The starting design was a helical minibinder of 73 residues, directed against thioredoxin, a small redox protein, from Cyanobacteriota.

The target sequence: MVLSVNERTFRQEVLESSTPVLVDFWAPWCGLCRIIHPILRGFQSDWSDQVKLVRVNADENLKLATIYRIKSLPTLLFIEDGQVIQRLDGFQGREDLQIALKKLMLSSLPKSA

The starting binder: PATPEDALGLFRLRLAQAGDGDEEEFKRFVKRQLRNVAGSDSEELLQLFLENANSEKEKELVRQAYEEYKAEQ

Predicted structure:
Amino acid sequence: MVLSVNERTFRQEVLESSTPVLVDFWAPWCGLCRIIHPILRGFQSDWSDQVKLVRVNADENLKLATIYRIKSLPTLLFIEDGQVIQRLDGFQGREDLQIALKKLMLSSLPKSA
Amino acid sequence: PATPEDALGLFRLRLAQAGDGDEEEFKRFVKRQLRNVAGSDSEELLQLFLENANSEKEKELVRQAYEEYKAEQ
Repeated sequence: MVLSVNERTFRQEVLESSTPVLVDFWAPWCGLCRIIHPILRGFQSDWSDQVKLVRVNADENLKLATIYRIKSLPTLLFIEDGQVIQRLDGFQGREDLQIALKKLMLSSLPKSA
Repeated sequence: PATPEDALGLFRLRLAQAGDGDEEEFKRFVKRQLRNVAGSDSEELLQLFLENANSEKEKELVRQAYEEYKAEQ
């Protein structure tokens, strides 16, 4: 289950999280967002103890989309200790996302490397 | 409520990714943005959308969505 976050809950659920957060900016009219959601849910299942996945509907959270300068959808922000550590955007499809997620987890898990 | 500038930002993003959207979904999107701003800002938002639409077809759809929004108020 992927937690939906909005402007009222973003600070508590994302910025103040003690676990790194992967934030999925999406919208109902975004076809590629629909295609990648199953991959993100699988990623959440695989990594739930080490990263928190949340979703933000950009169509309903305009200020957040503006603050984080969202220029394409989907955009994933990897946030740790309230700071954007990586931005993953410009996806062409599933393979781009899977490669980006693999690289993200290798770089963000220094104790296992 | 959202500001007209915030809504314009999302409108531009929607247009940039509009390659496979249908006309009814686009009108629903426009109506959602009109509901997201204060009622006193809706005419300003309409004008901003018209100024930033890329085609006459998009402008016509924006106008239709505004008329539908007003009828629903």

The binder sat on the target with its first two helices. On helix 1, L10 lay against the target's W29, A58, D59 and L62, while L13 reached W29 and the loop from K71 to L73. The binder's R14 rested on that same tryptophan, and its Q17 hydrogen-bonded to the backbone of target L73. Near the binder's N-terminus, A2 and D6 touched target L62.

Helix 2 gathered around the target's D59. The binder's F29 packed against it and against W29, R32 formed a salt bridge to it, Q33 hydrogen-bonded to it, and N36 bonded to its backbone.

Every structure here, and every verdict on whether binding rose, fell or held, came from computation rather than measurement.

## Trial 1: Positions 29 and 32

F29E+R32P, both in helix 2, was predicted to impair binding. The binder's F29 had covered target W29 and D59, and its R32 had paired with D59. The variant could not be placed on the target with confidence. Glutamate probably brought an unwelcome negative charge near the aspartate, and proline tends to break helices, though their effects could not be separated. The starting design remained the running best.

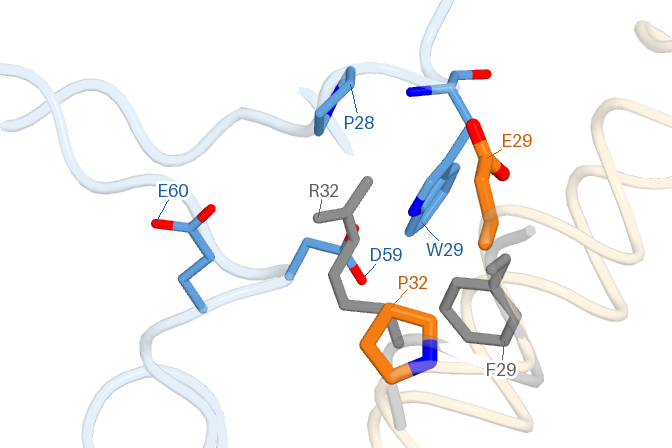
F29E+R32P near target W29 and D59, with the variant laid onto the earlier pose, old side chains in gray, new ones in orange and target residues in blue. Each close-up shows one of several predicted models, with close polar atoms joined by dashes; the text counts only contacts that most of the models share.

## Trial 2: Positions 14 and 25

R14Y+E25A left predicted binding about where it was. The binder's tyrosine lay on target W29 as the arginine had, and position 25 gave up only a glancing touch of that ring. Elsewhere, binder A18 met W29 while L13 lost W29 and L73, so gains and losses may have balanced. Neither substitution was kept.

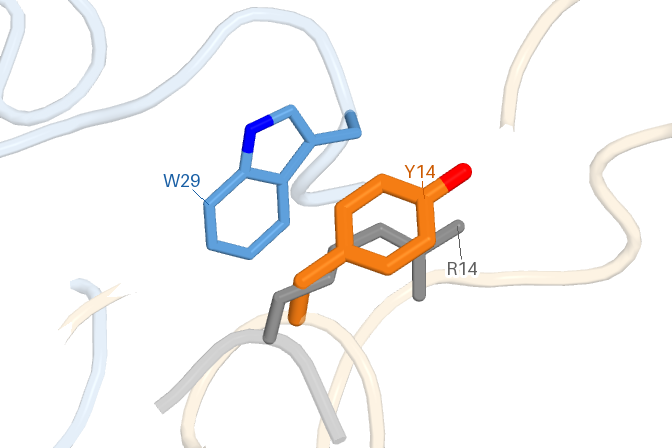
R14Y beside the target's W29.

## Trial 3: Position 36

N36Q was predicted to improve binding by a large margin. The glutamine, in helix 2, kept the hydrogen bond to the backbone of target D59 and also packed against E60 and L62. Binder Q33 picked up a bond to the D59 backbone as well. One extra methylene apparently let the amide hold its partner while the side chain covered more surface. This became the running best.

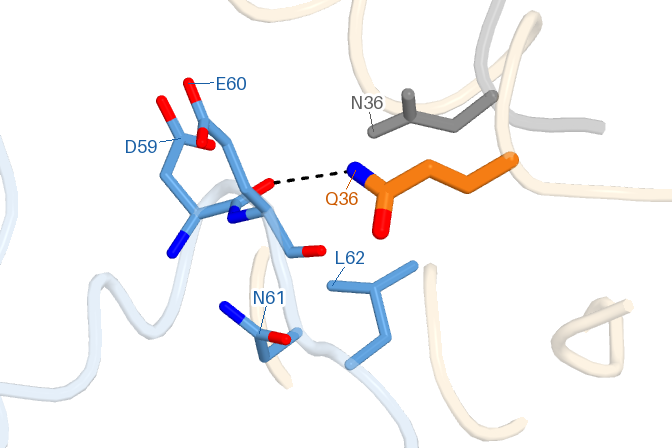
N36Q with the target's D59, E60, N61 and L62.

## Trial 4: Positions 29 and 32

For F29L+R32V, the predicted effect was roughly neutral. The binder's leucine kept target W29 but lost D59, and its valine traded the salt bridge for packing on D59 and E60. Binder Q36 gained a bond to the backbone of target L62, while L10 and Q33 shed some contacts. The salt bridge thus seemed dispensable in this combination, but the running best stood.

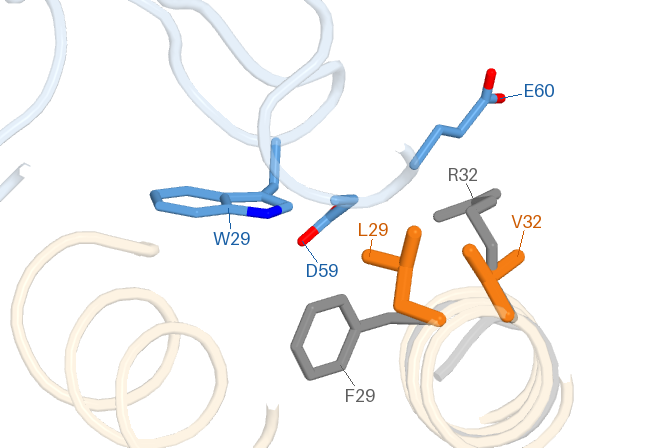
F29L+R32V facing the target's W29, D59 and E60.

## Trial 5: Positions 14 and 25

The predicted effect of R14Q+E25V was strongly negative, and the pair was dropped. Binder Q14 still lay on target W29, and V25 grazed it as the glutamate had. Binder A18 gained contact with W29, while Q33 lost a hydrogen bond to target D59. Such modest shifts did not readily explain so large a setback.

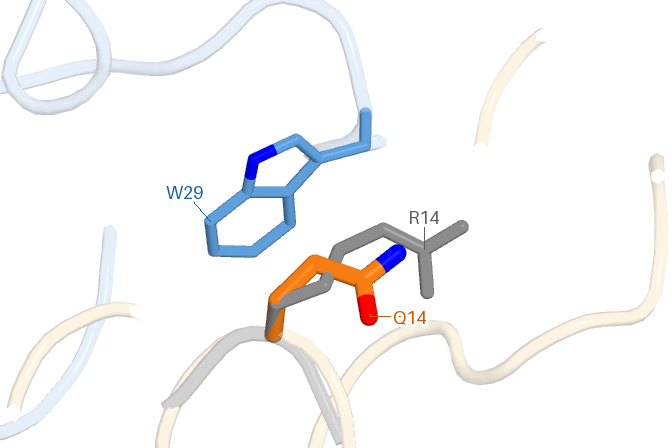
R14Q next to the target's W29.

## Trial 6: Positions 7 and 13

A7K+L13A, both in helix 1, was predicted to impair binding severely. The binder's A7 had only brushed target L62, whereas its L13 had packed on W29 and L73. No reliable binding mode emerged for the variant. Alanine may have left a gap in the hydrophobic contact, or lysine may have crowded a position close to the target. Both were discarded.

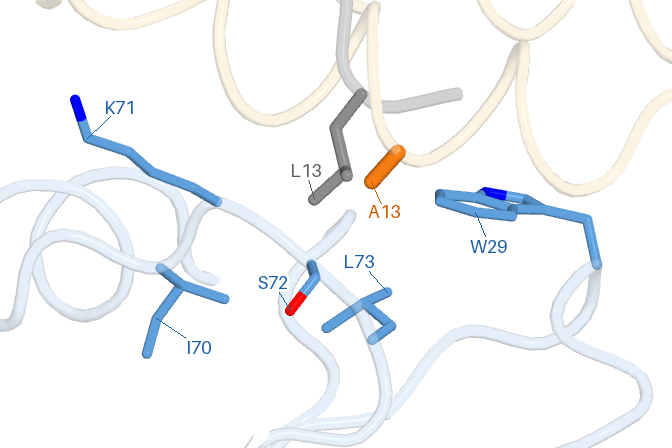
L13A amid the target's W29 and residues I70 to L73.

## Trial 7: Position 6

D6V had a negative predicted effect and was not carried forward. In the running best, this helix 1 aspartate packed on target L62 and T66 and hydrogen-bonded to T66. Valine touched A65 and T66 but could offer no such bond. Further along, binder Q17 moved toward target W29 and C30 and lost its bond to the L73 backbone. Those lost polar contacts probably outweighed a new bond from binder Q36 to the L62 backbone.

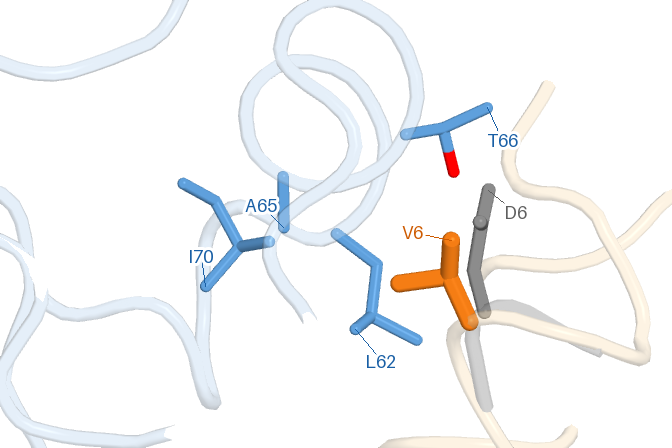
D6V near target L62, A65, T66 and I70, with the old binder laid onto the new pose.

## Trial 8: Positions 6 and 13

D6E+L13I was predicted to improve binding. The binder's longer glutamate packed on target K63 and T66 and formed a salt bridge with K63, whose other new partner was the backbone of binder P1. The isoleucine kept target W29 and L73 and added I70, K71 and S72, although binder Q33 lost its bond to the D59 backbone. Charge pairing, broader hydrophobic coverage or both could have been responsible. The two substitutions joined the running best.

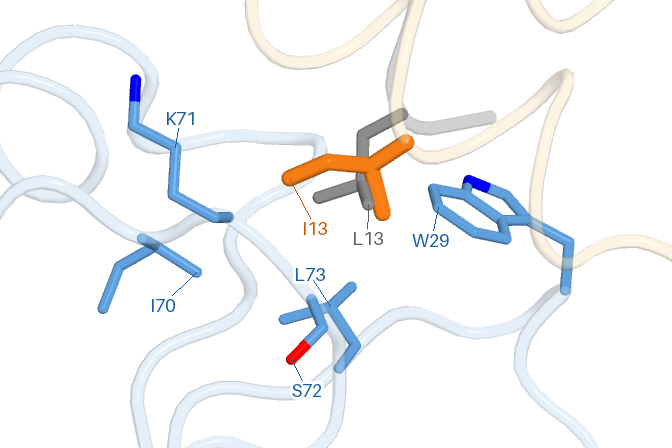
L13I against the target's W29, I70, K71, S72 and L73.

## Trial 9: Positions 10 and 17

With L10N+Q17Y, the predicted effect was sharply negative. Binder L10 had been nestled among target W29, A58, D59 and L62, and Q17 had bonded to the backbone of L73. The variant's position on the target was too uncertain to assign new contacts. Asparagine put a polar amide into a largely hydrophobic patch, and tyrosine replaced a slender hydrogen-bonding side chain with a bulky ring. Either might have done the damage, and neither was retained.

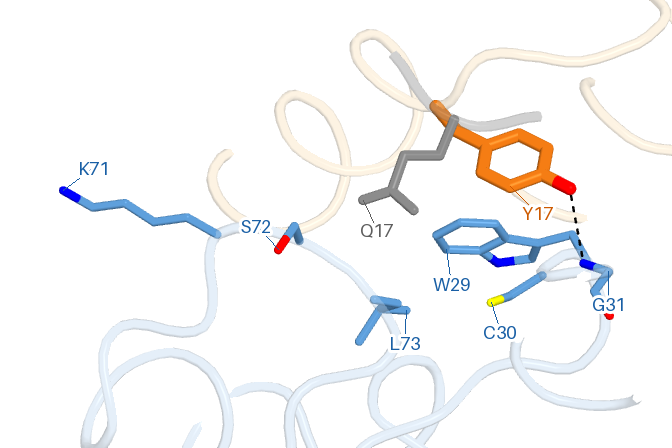
Q17Y near the target's W29 to G31 and K71 to L73.

## Trial 10: Positions 14 and 32

R14G+R32Y was predicted to impair binding heavily and was set aside. The two binder arginines had supplied packing on target W29 and a salt bridge to D59, and the variant found no dependable placement. Since valine had been tolerated at position 32, the lost charge alone seemed an unlikely cause. Glycine may have uncovered the tryptophan and loosened helix 1, or tyrosine may have fitted poorly.

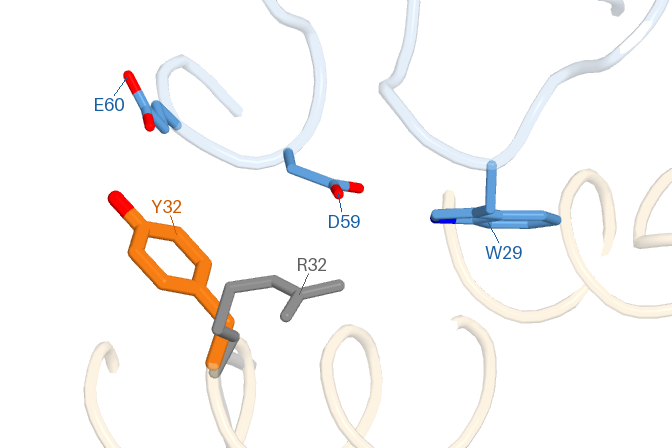
R32Y beside the target's W29, D59 and E60.

## Trial 11: Positions 10 and 15

The predicted effect of L10I+L15V was positive, and the pair entered the running best. Binder I10 met the same target residues as the leucine had: W29, A58, D59 and L62. Position 15, also in helix 1, had no lasting target contact before or after, and binder Q36 lost its packing on E60. The contacts therefore did not explain the gain, which might have reflected a subtler fit or a change within the binder.

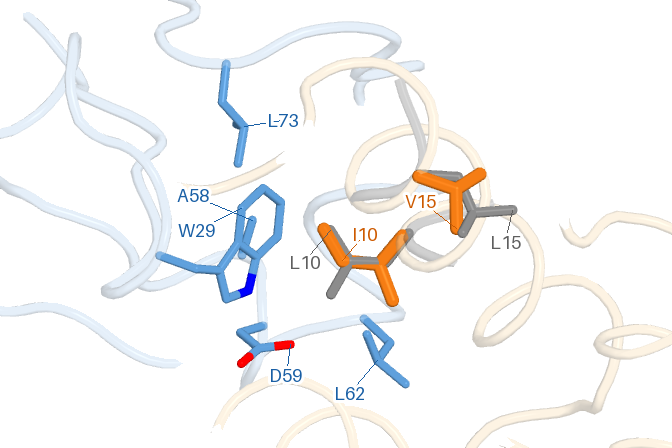
L10I+L15V with the target's W29, A58, D59, L62 and L73.

## Trial 12: Position 14

R14F was predicted to leave binding essentially unchanged. The binder's phenylalanine packed on target W29 just as the arginine had. Because this substitution came alone, it suggested that the positive charge was unnecessary and that an aromatic face could cover the tryptophan equally well. The running best kept its arginine.

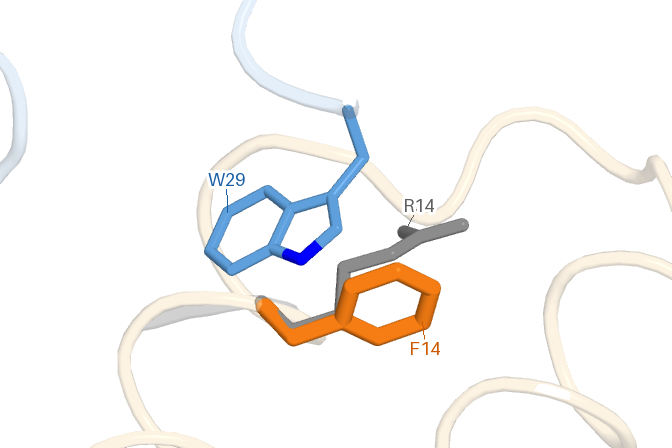
R14F alongside the target's W29.

## Trial 13: Position 42

S42A made no appreciable difference to predicted binding. This position lay in the binder's third helix, where neither serine nor alanine made steady contact with the target, so a small change there presumably had little to act on. It was not adopted.

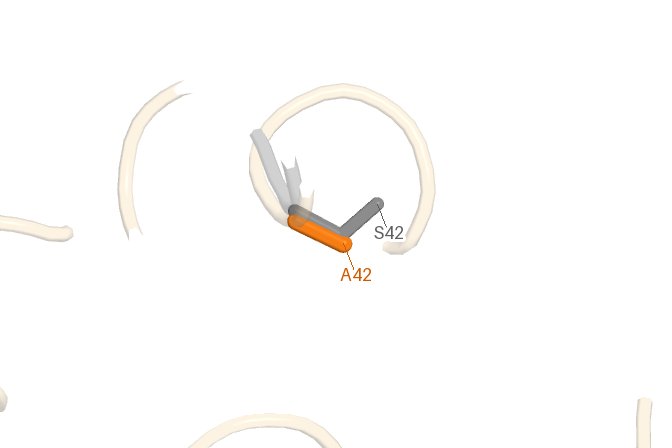
S42A, with no target residue close enough to be drawn.

## Trial 14: Positions 10 and 14

I10Y+R14L was predicted to impair binding greatly. The binder's tyrosine kept all of the isoleucine's partners and added hydrogen bonds to target W29 and D59, while L14 still touched W29. Binder F29 left target D59 for P28, and Q17 gained W29. The larger ring may have strained the fit despite its extra bonds, or leucine may have covered the tryptophan less well. The running best stayed as it was.

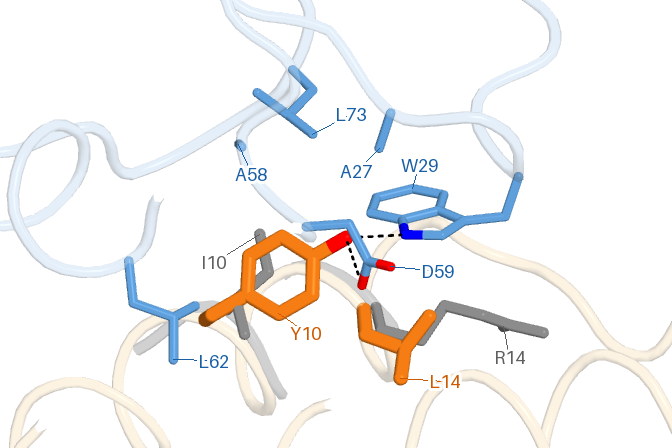
I10Y+R14L among the target's A27, W29, A58, D59, L62 and L73.

## Trial 15: Positions 14 and 20

Predicted binding held about level with R14K+D20G. The binder's lysine took over the packing on target W29. In the loop after helix 1, binder D20 had made a backbone hydrogen bond with W29 and a salt bridge with target R34, and glycine kept neither. Those loop contacts apparently contributed little overall. The pair was not taken forward.

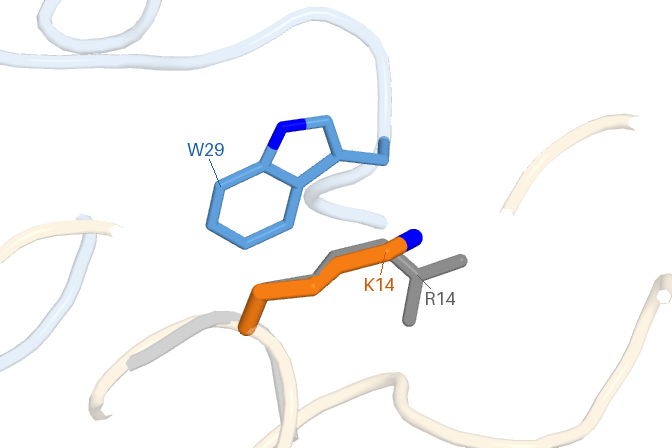
R14K against the target's W29.

## Trial 16: Positions 20 and 33

D20Y+Q33K was predicted to improve binding, and both substitutions were carried forward. Binder Y20 gave up the aspartate's contacts with target W29 and R34 and made no stable new ones. In helix 2, Q33 had hydrogen-bonded to target D59, whereas K33 formed a salt bridge with it, bonded to its backbone and packed on L62. Lysine's charged tip and long aliphatic stem offered a plausible explanation, although it was never tested alone.

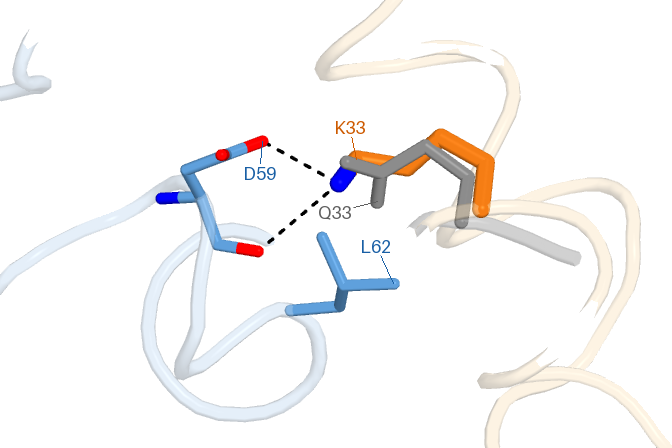
Q33K with the target's D59 and L62.

## Trial 17: Positions 1 and 6

For P1I+E6S, the predicted effect was negative. At the binder's N-terminus, the backbone hydrogen bond to target K63 disappeared. Serine at position 6 touched only target L62, losing the glutamate's packing on K63 and T66 and its salt bridge. Releasing K63 from both partners was the likely cost, and the substitutions were rejected.

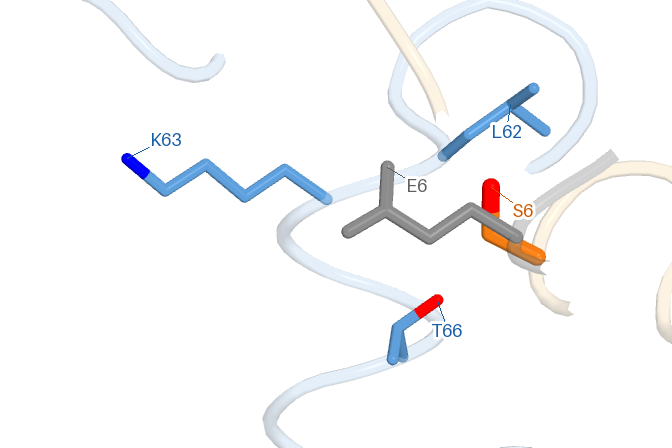
E6S near the target's L62, K63 and T66.

## What the target wanted

The best design overall was the one from trial 16, carrying D6E+L10I+L13I+L15V+D20Y+Q33K+N36Q. Its interface was modelled with confidence, and it was predicted to bind far better than the starting design.

The final sequence: PATPEEALGIFRIRVAQAGYGDEEEFKRFVKRKLRQVAGSDSEELLQLFLENANSEKEKELVRQAYEEYKAEQ

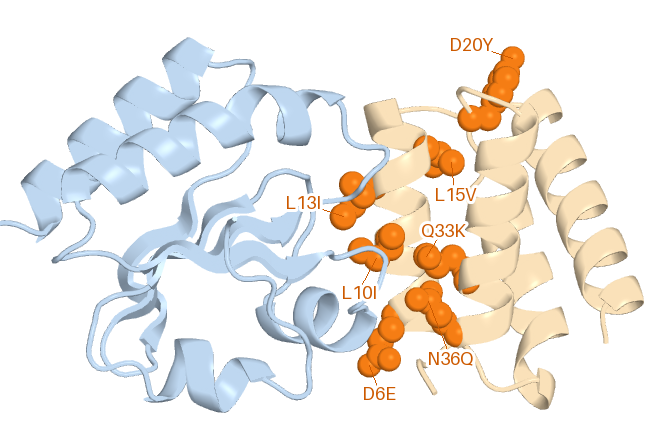
The whole final complex, with the target in pale blue, the binder in pale orange and side chains that differ from the start as orange spheres.

The predictions favored a hydrophobic center around the target's W29, L62 and L73, filled by medium-sized aliphatic side chains at binder positions 10 and 13. Isoleucine served at both. Binder position 14 covered W29 about equally well with arginine, lysine, tyrosine or phenylalanine, which suggested a need for a long or aromatic side chain. Binder F29 added further cover, and leucine was tolerated there.

Around that center, the predictions favored polar side chains with enough reach: glutamate at binder position 6 for target K63, glutamine at 17 for the L73 backbone, lysine at 33 for D59, and glutamine at 36 for the D59 backbone and L62. That last choice was the clearest gain from a single substitution. The salt bridges from binder positions 20 and 32 appeared less essential.

The predictions argued against valine at binder position 6 and, more tentatively because they came in pairs, against serine at 6, asparagine or tyrosine at 10, alanine at 13, glycine, glutamine or leucine at 14, tyrosine at 17, glutamate at 29, and proline or tyrosine at 32. Overall, they favored a snugly packed center with long polar side chains reaching the charges and backbone around its edge.